User: How can a nanobody grip a site where oily side chains, which gain from being buried, lie among charged ones that prefer water? The target is a YCII-related domain-containing protein from Chryseolinea.

Target: MDKKYFVMKLIPPRADFALTMSDAERNVMLQHIEYWKPSLENGKLLVYGPVLDPKGVWGLAIVCVESEDEARALMSKDPALTINTYEMYPMRASVKQ

Starting nanobody: QVQLVESGGGLVQAGGSLRLSCAASGLTDTIDILGWFRQAPGKEREFVAAIMWLGGTMYADSVKGRFTISRDNSKNTQYLQMNSLKPEDTAVYYCAAFRLDPGLGSYLKRYWGQGTQVTVSS

Here is the predicted structure of the unmutated complex.
Amino acid sequence: MDKKYFVMKLIPPRADFALTMSDAERNVMLQHIEYWKPSLENGKLLVYGPVLDPKGVWGLAIVCVESEDEARALMSKDPALTINTYEMYPMRASVKQ
Amino acid sequence: QVQLVESGGGLVQAGGSLRLSCAASGLTDTIDILGWFRQAPGKEREFVAAIMWLGGTMYADSVKGRFTISRDNSKNTQYLQMNSLKPEDTAVYYCAAFRLDPGLGSYLKRYWGQGTQVTVSS
């Protein structure tokens, strides 16, 4: 099976979210970090992190998986979805071998 | 030990101006975002302005067009220029620094100054 790549954009509920999280929101985002750790360790998550966009900080993830269904399953189980939304797009990628 | 020290607060009449300064020391971590928050008596601390590592800025709607955040990296200092001040701007103003965790949009380290009082009389 050929590897498939997807870019995921985690969209906050407001532009200043990263700066103005309540304690409850911060706790959700800590769970979100823990959720993605196994995927970083097993190589499905290639890169992730906050993007310092001057219009507001948002989250980027790029995954390498076997199918679109697998990508959607990873995205849909993220605890961050209780307060954020995701956009996901297929992409072509050149990655270090 | 990270320390943020604010200065420049005081009493000013409505329509006046003040410039707040925040000097940082003891920064051993990379700091991604610098900002200002304020807290009026009996209210929660609210966002005022932020400036990012690459110079992008954000402002609360209530201060847009009146306040300007800037930084001088050579002095490890950030500034908040406050113009056209209103009685509603009366608050303790806190300098803030943020280091972003590499996770998607969460913050693990926040640093606060002790605050400087701004009082705007009518």
């Amino acid at each position: 099976m050929d590897k498939k790549y997807f870019v995921m954009k985690l969209i906050p509920p407001r532009a200043d979210f990263a700066l103005t999280m309540s304690d409850a929101e911060r706790n959700v985002m800590l769970q979100h970090i823990e959720y993605w750790k196994p995927s970083l360790e097993n190589g499905k998550l290639l890169v992730y992190g906050p993007v310092l966009d001057p219009k507001g900080v948002w989250g980027l993830a790029i995954v390498c998986v076997e199918s679109e269904d697998e990508a959607r399953a990873l995205m849909s189980k993220d605890p961050a979805l209780t307060i954020n939304t995701y956009e996901m797009y297929p992409m072509r990628a050149s990655v270090k071998q | 030990q990270v320390q943020l020290v604010e200065s420049g607060g005081g009493l000013v009449q409505a329509g006046g101006s003040l410039r707040l300064s925040c000097a940082a020391s003891g920064l051993t971590d990379t700091i991604d975002i610098l900002g200002w928050f304020r807290q009026a008596p009996g209210k929660e601390r609210e966002f005022v302005a932020a400036i990012m590592w690459l110079g992008g800025t954000m402002y609360a709607d209530s201060v847009k067009g009146r306040f300007t955040i800037s930084r001088d990296n050579s002095k490890n200092t950030q500034y908040l220029q406050m113009n056209s001040l209103k009685p509603e701007d009366t608050a303790v103003y806190y300098c803030a620094a943020f280091r972003l965790d590499p996770g998607l949009g969460s913050y693990l380290k926040r640093y606060w100054g002790q605050g400087t009082q701004v009082t705007v009389s009518s």

Model: It has to cover the oily surface without stranding the charges. At the start, the binder's CDR1 meets target L19 and L52, CDR2 lies against the target loops around D16 and P54, and CDR3 reaches from target P50 to the helix bearing R26 and M29. Numbering is sequential along each chain, not an antibody scheme. Every structure and change in binding here is computed rather than measured.

User: If we swap in M58T+D101I, does the binder hold on any differently?

Model: Yes, it is predicted to lose hold. In CDR2, M58 rests against target A15, D16 and G56, whereas the shorter threonine only grazes P54. In CDR3, position 101 gives up its faint contacts. Lost CDR2 packing is a plausible cause.

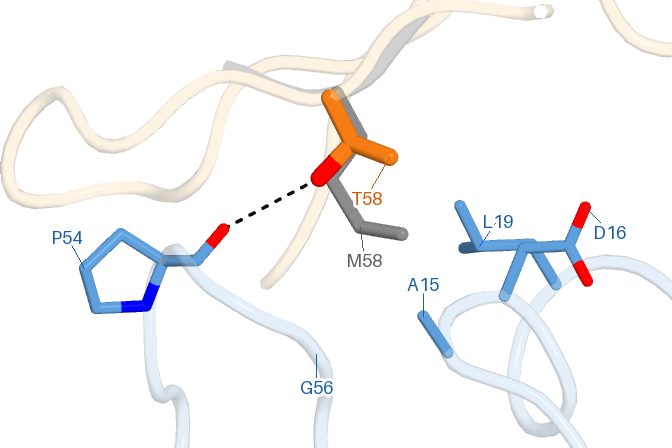
M58T near target A15, D16 and P54, with the old side chain gray, the new one orange and target residues blue. Dashes in these pictures mark polar contacts in a single prediction; the text follows the consensus of the predictions, so the two can differ.

User: What would you expect D32H+D101M+P102Y to do to binding?

Model: The prediction barely moves, so the starting design stays. CDR1 position 32 leaves target L52, but binder I31 and I33 move against it, perhaps compensating. Neither new CDR3 side chain finds a lasting partner.

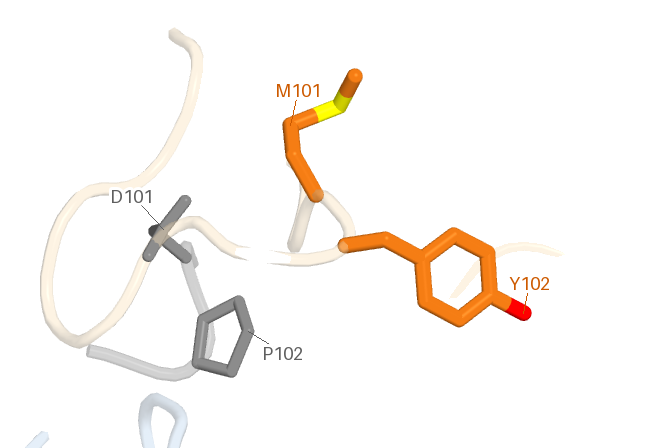
P102Y+D101M, with the old binder laid onto the new pose and no target residue close enough to draw.

User: Does G56R+G105A strengthen the hold?

Model: No, predicted binding gets weaker. The CDR2 arginine leans on target P54 and the CDR3 alanine brushes several nonpolar residues, while framework F47 loses target T20. Glycine permits unusual backbone shapes, so these particular replacements may disturb how the loops sit.

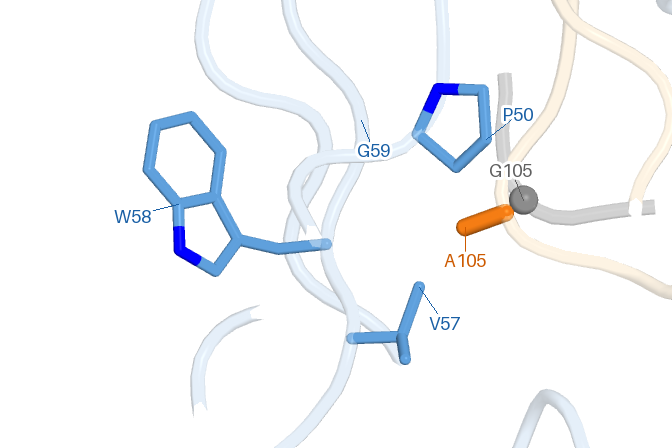
G105A beside target P50, V57, W58 and G59.

User: Describe the change in predicted affinity from G105N+R110H.

Model: Predicted affinity holds steady, and neither change is kept. Histidine removes the positive charge that binder R110 places near target R26, but makes no stable contact. N105 merely skims target L30 and I33. The charge repulsion may therefore be a minor burden.

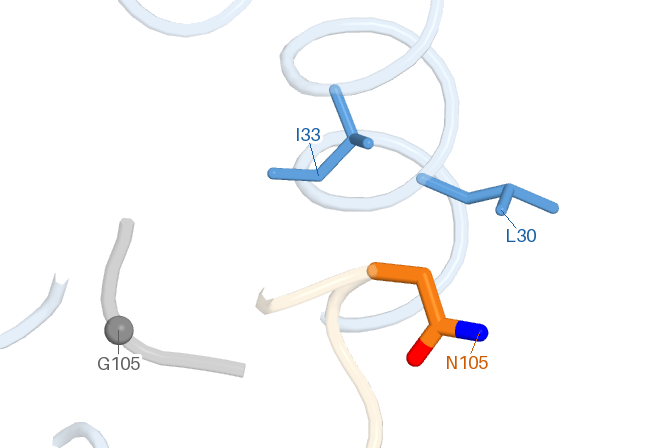
G105N near target L30 and I33, with the old binder laid onto the new pose.

User: Does G56I+L104V+Y107M make this a better binder?

Model: No, a worse one in the prediction. In CDR3, L104 lies against target H32 and Y48, while the shorter valine meets target I33 instead, and binder L100 loses target V57. M107 stays loosely engaged, like the tyrosine. New contacts, including binder I56 with target P54, apparently fail to compensate.

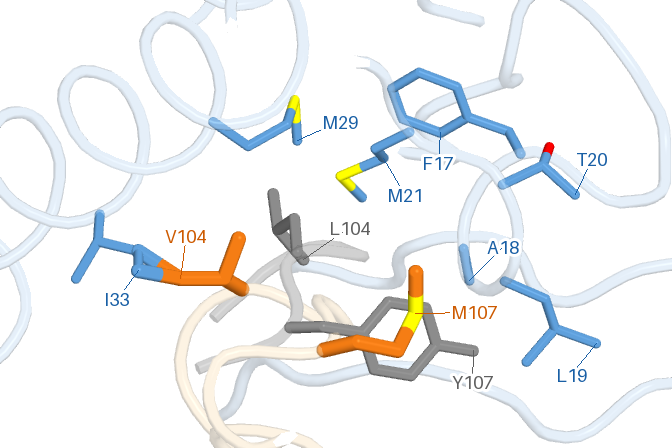
L104V+Y107M near target A18, M21, M29 and I33.

User: With M58L+L104P swapped in, is the hold any different?

Model: Yes, it is predicted to hold on better, and this becomes the best design so far. L58 keeps target A15 and D16, while binder M52 picks up target G56. P104 makes less contact than leucine, only brushing target Y48, so contacts alone do not explain the gain. Proline may restrict CDR3 to a useful shape, but the trial does not separate the changes.

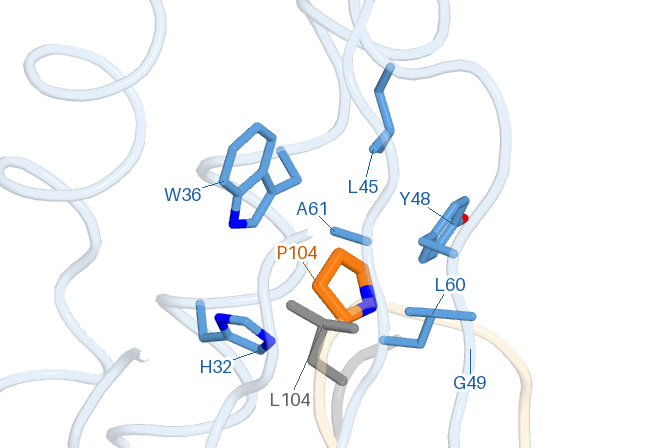
L104P near target H32, W36 and Y48.

User: What should Y107F+L108Y do to binding strength?

Model: It is expected to strengthen it, and both changes carry forward. In the best design so far, Y107 already lies along target M29, L30 and I33. Phenylalanine keeps these and adds M21, R26 and a backbone hydrogen bond to R26. Position 108 trades target L19 for A18, M21 and P50, also forming a backbone hydrogen bond to R26, and framework F37 gains target T20. The two rings seem to fill the oily surface beside the helix, where F107 has no hydroxyl to bury.

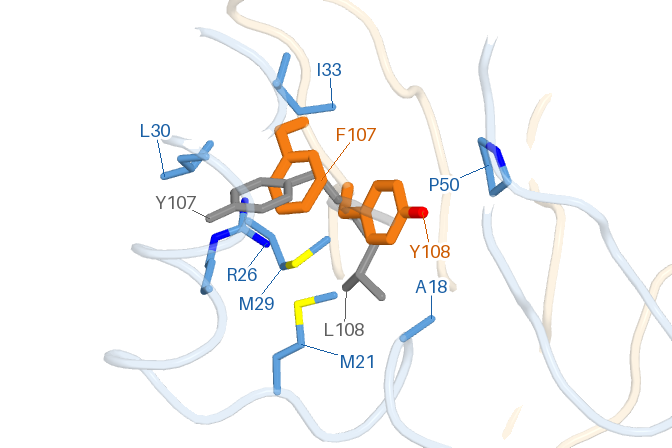
Y107F+L108Y among target M21, R26, M29 and P50, with the old binder laid onto the new pose.

User: Does D29S+W53R+P102L tighten the binder's grip?

Model: Yes, modelled binding strengthens, making this the best design so far. In CDR3, P102 touches target P50 and has a backbone hydrogen bond to Y48. Leucine gives up that bond but nestles against target I33, Y48 and P50, a nonpolar patch suited to it. Binder positions 29 and 53 have no lasting contact before or after, so leucine is the likeliest contributor, though it is not tested alone.

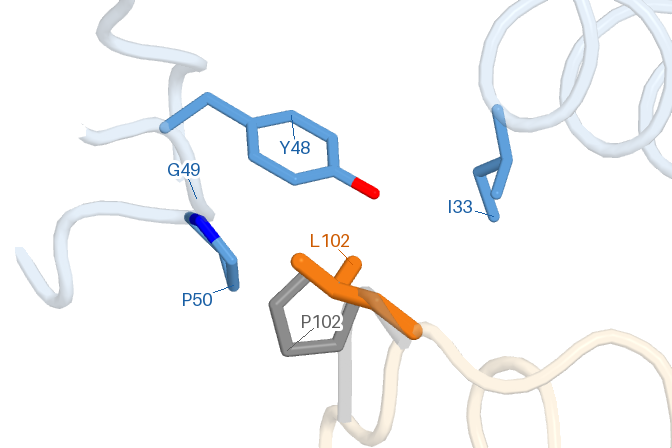
P102L with target I33, Y48, G49 and P50.

User: How does predicted affinity respond to F107M+Y108L?

Model: Predicted affinity falls sharply. M107 loses target M21 and M29, L108 retains only target A18, and both backbone hydrogen bonds to R26 disappear. Binder L102 also leaves target I33 and Y48, suggesting that the rings help seat the rest of CDR3.

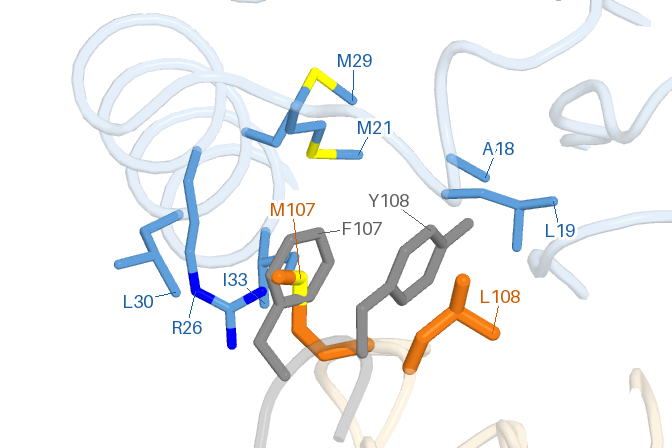
F107M+Y108L near target A18, M21, R26 and M29.

User: Is the binder any better with G56P+P104S?

Model: No, it is predicted to be far worse. The complex has no reliable modelled arrangement, so new contacts cannot be read. Beforehand, binder G56 only grazes target P54, and P104 grazes target L30 and E34. Stiffening CDR2 while loosening CDR3 might upset their shapes, but that is conjecture.

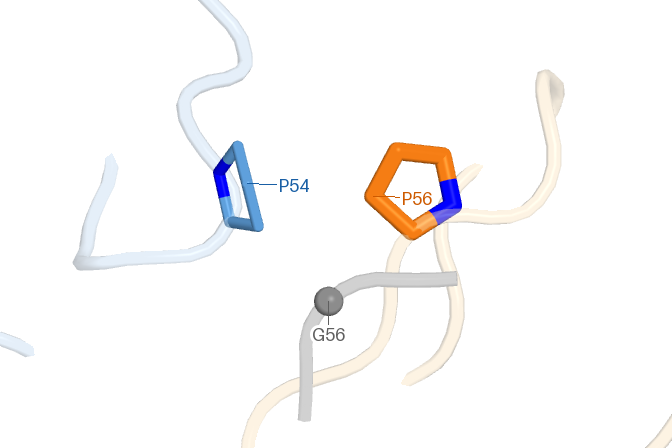
G56P beside target P54.

User: If we put in F98Y+F107M, does the grip change?

Model: Yes, the computed grip weakens. In CDR3, Y98 keeps target L19 and adds a hydrogen bond to its backbone. However, M107 loses target R26 and L30, Y108 loses target A18 and M21, and framework F37 parts from L19. The added bond apparently cannot repay the lost packing.

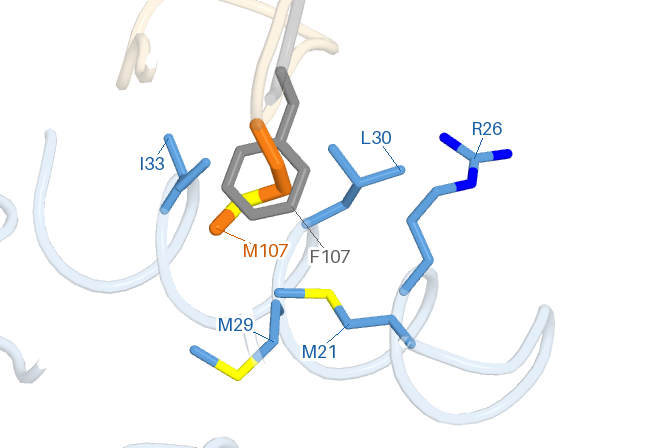
F107M near target M21, R26, M29, L30 and I33.

User: What effect, if any, would you expect from M52L+L58Y+L100Y?

Model: Far weaker binding is expected. Y58 forms hydrogen bonds to the backbone of target D53, G56 and V57, but leaves D16. Binder position 52 shifts from target D53 and G56 to V57, which Y100 loses. Meanwhile L102 loses target Y48, and F107 loses target M29 and its bond to R26. The bulkier rings may push CDR3 out of place.

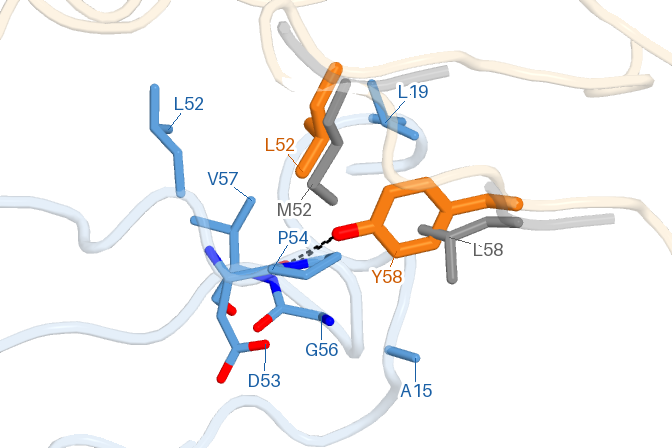
L58Y+M52L near target A15, D53, G56 and V57.

User: Does D32S+P104M strengthen binding?

Model: No, predicted binding gets much weaker. S32 still meets target L52, and M104 just brushes target K37. The losses lie elsewhere: L102 leaves target I33, and F107 loses target M21 and its backbone bond to R26. This fits a role for P104 in shaping the loop, though the CDR1 change may contribute.

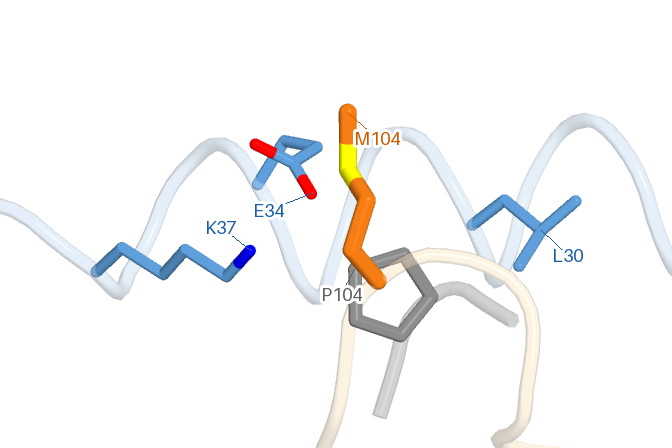
P104M near target L30, E34 and K37.

User: Describe what D32G+F107W does to predicted affinity.

Model: Predicted affinity drops steeply. Without a side chain, binder position 32 hardly reaches target L52. Tryptophan keeps target M21, M29 and I33 but loses R26 and L30. Its neighbour Y108 now leans on target R26, yet gives up its backbone bond there and its contact with P50. The double ring may be too large to sit as phenylalanine does.

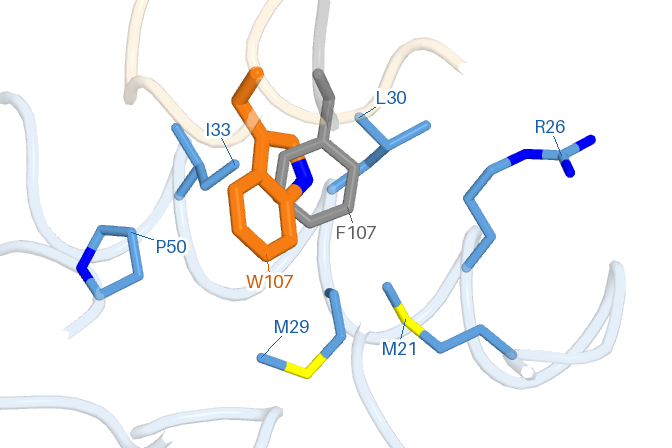
F107W near target M21, R26, M29, L30 and I33.

User: Does T57Q+L100M make a better binder?

Model: No, the modelled binder is worse. CDR2 position 57 only skims target P54 either way. M100 keeps target P50 and L52 but loses V57, while framework F47 leaves target L19 and Y108 loses its backbone bond to R26. Branched leucine may fit this patch more snugly than flexible methionine.

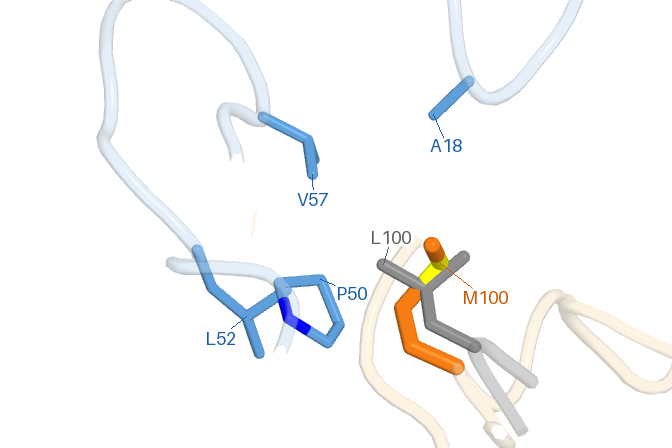
L100M near target A18, P50, L52 and V57.

User: If we swap in L58A+F107W, does the binder hold on differently?

Model: Yes, its predicted hold is far weaker. Alanine seems too short to reach target A15 and D16 as leucine does. W107 keeps target L30 this time but again loses R26, and Y108 again leaves target P50. Both loops give up contacts, so neither change can take all the blame.

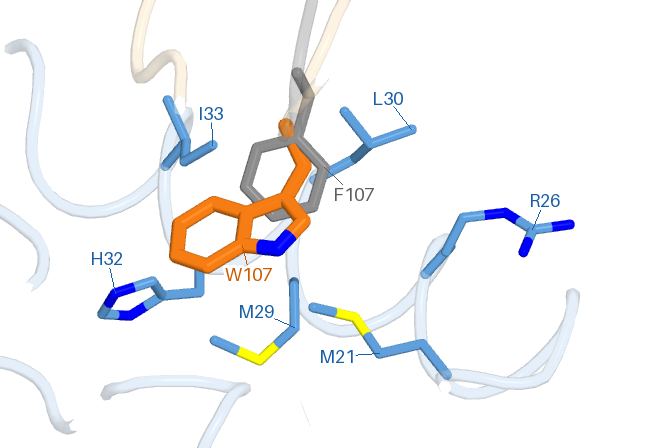
F107W near target M21, R26, M29, L30, H32 and I33.

User: What would you expect L100F+F107Y to do to binding strength?

Model: It is predicted to weaken it. F100 keeps all of leucine's partners and adds target A18, but Y107 loses target R26 and L30. Y108 exchanges its backbone bond to R26 for another hydrogen bond to that residue, and leaves target A18 and P50. The ring at 100 may crowd Y108, or the hydroxyl at 107 may suit the oily helix face poorly.

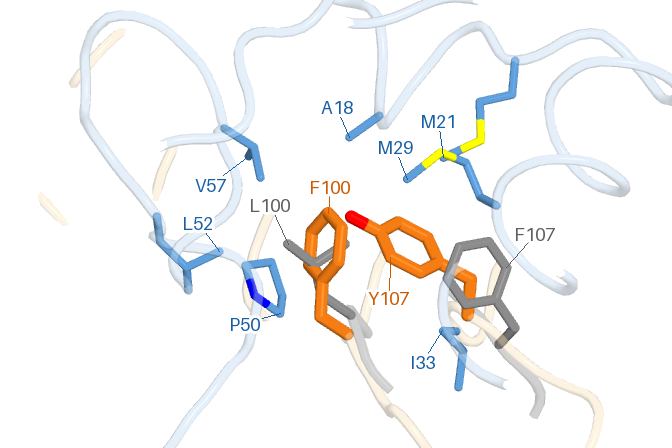
F107Y+L100F among target A18, M21, M29, P50 and L52.

User: Which design comes out best overall?

Model: The one carrying D29S+W53R+M58L+P102L+L104P+Y107F+L108Y. It is predicted to bind far better than the start, and its interface is modelled with confidence.

Final nanobody: QVQLVESGGGLVQAGGSLRLSCAASGLTSTIDILGWFRQAPGKEREFVAAIMRLGGTLYADSVKGRFTISRDNSKNTQYLQMNSLKPEDTAVYYCAAFRLDLGPGSFYKRYWGQGTQVTVSS

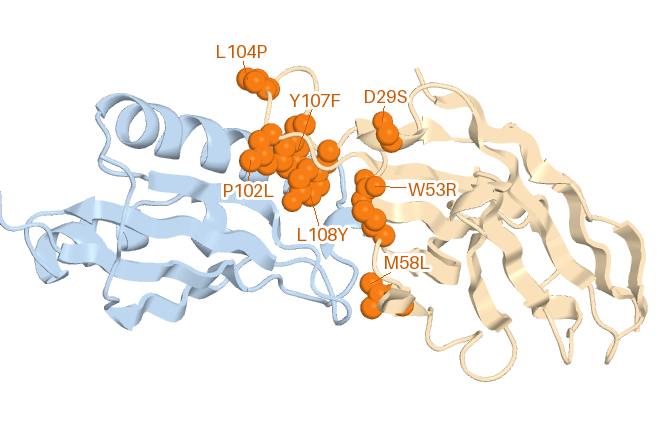
The whole final complex, with the target pale blue, the binder pale orange and side chains that differ from the start as orange spheres.

User: So what does this target want from a binder?

Model: The predictions favor closely fitted nonpolar side chains, above all in CDR3. F107 lies along target M21, R26, M29, L30 and I33, Y108 covers target A18, M21 and P50, and both make backbone hydrogen bonds to R26. Leucines at binder positions 100 and 102 flank target P50, and proline at 104 may hold the loop in shape. In CDR2, a medium-sized oily residue such as L58 suits target A15 and D16, while M52 meets target D53 and G56. Binder I33, F37, F47 and F98 surround target L19, and binder D32 rests on target L52.

Because the changes always come in groups, rules for single positions remain inferences. Still, the predictions disfavor designs that replace F107 with methionine, tryptophan or tyrosine, shorten position 58, or give up binder G56, L100 or P104. They also discourage adding hydrogen bonds at the cost of the packing around binder positions 107 and 108.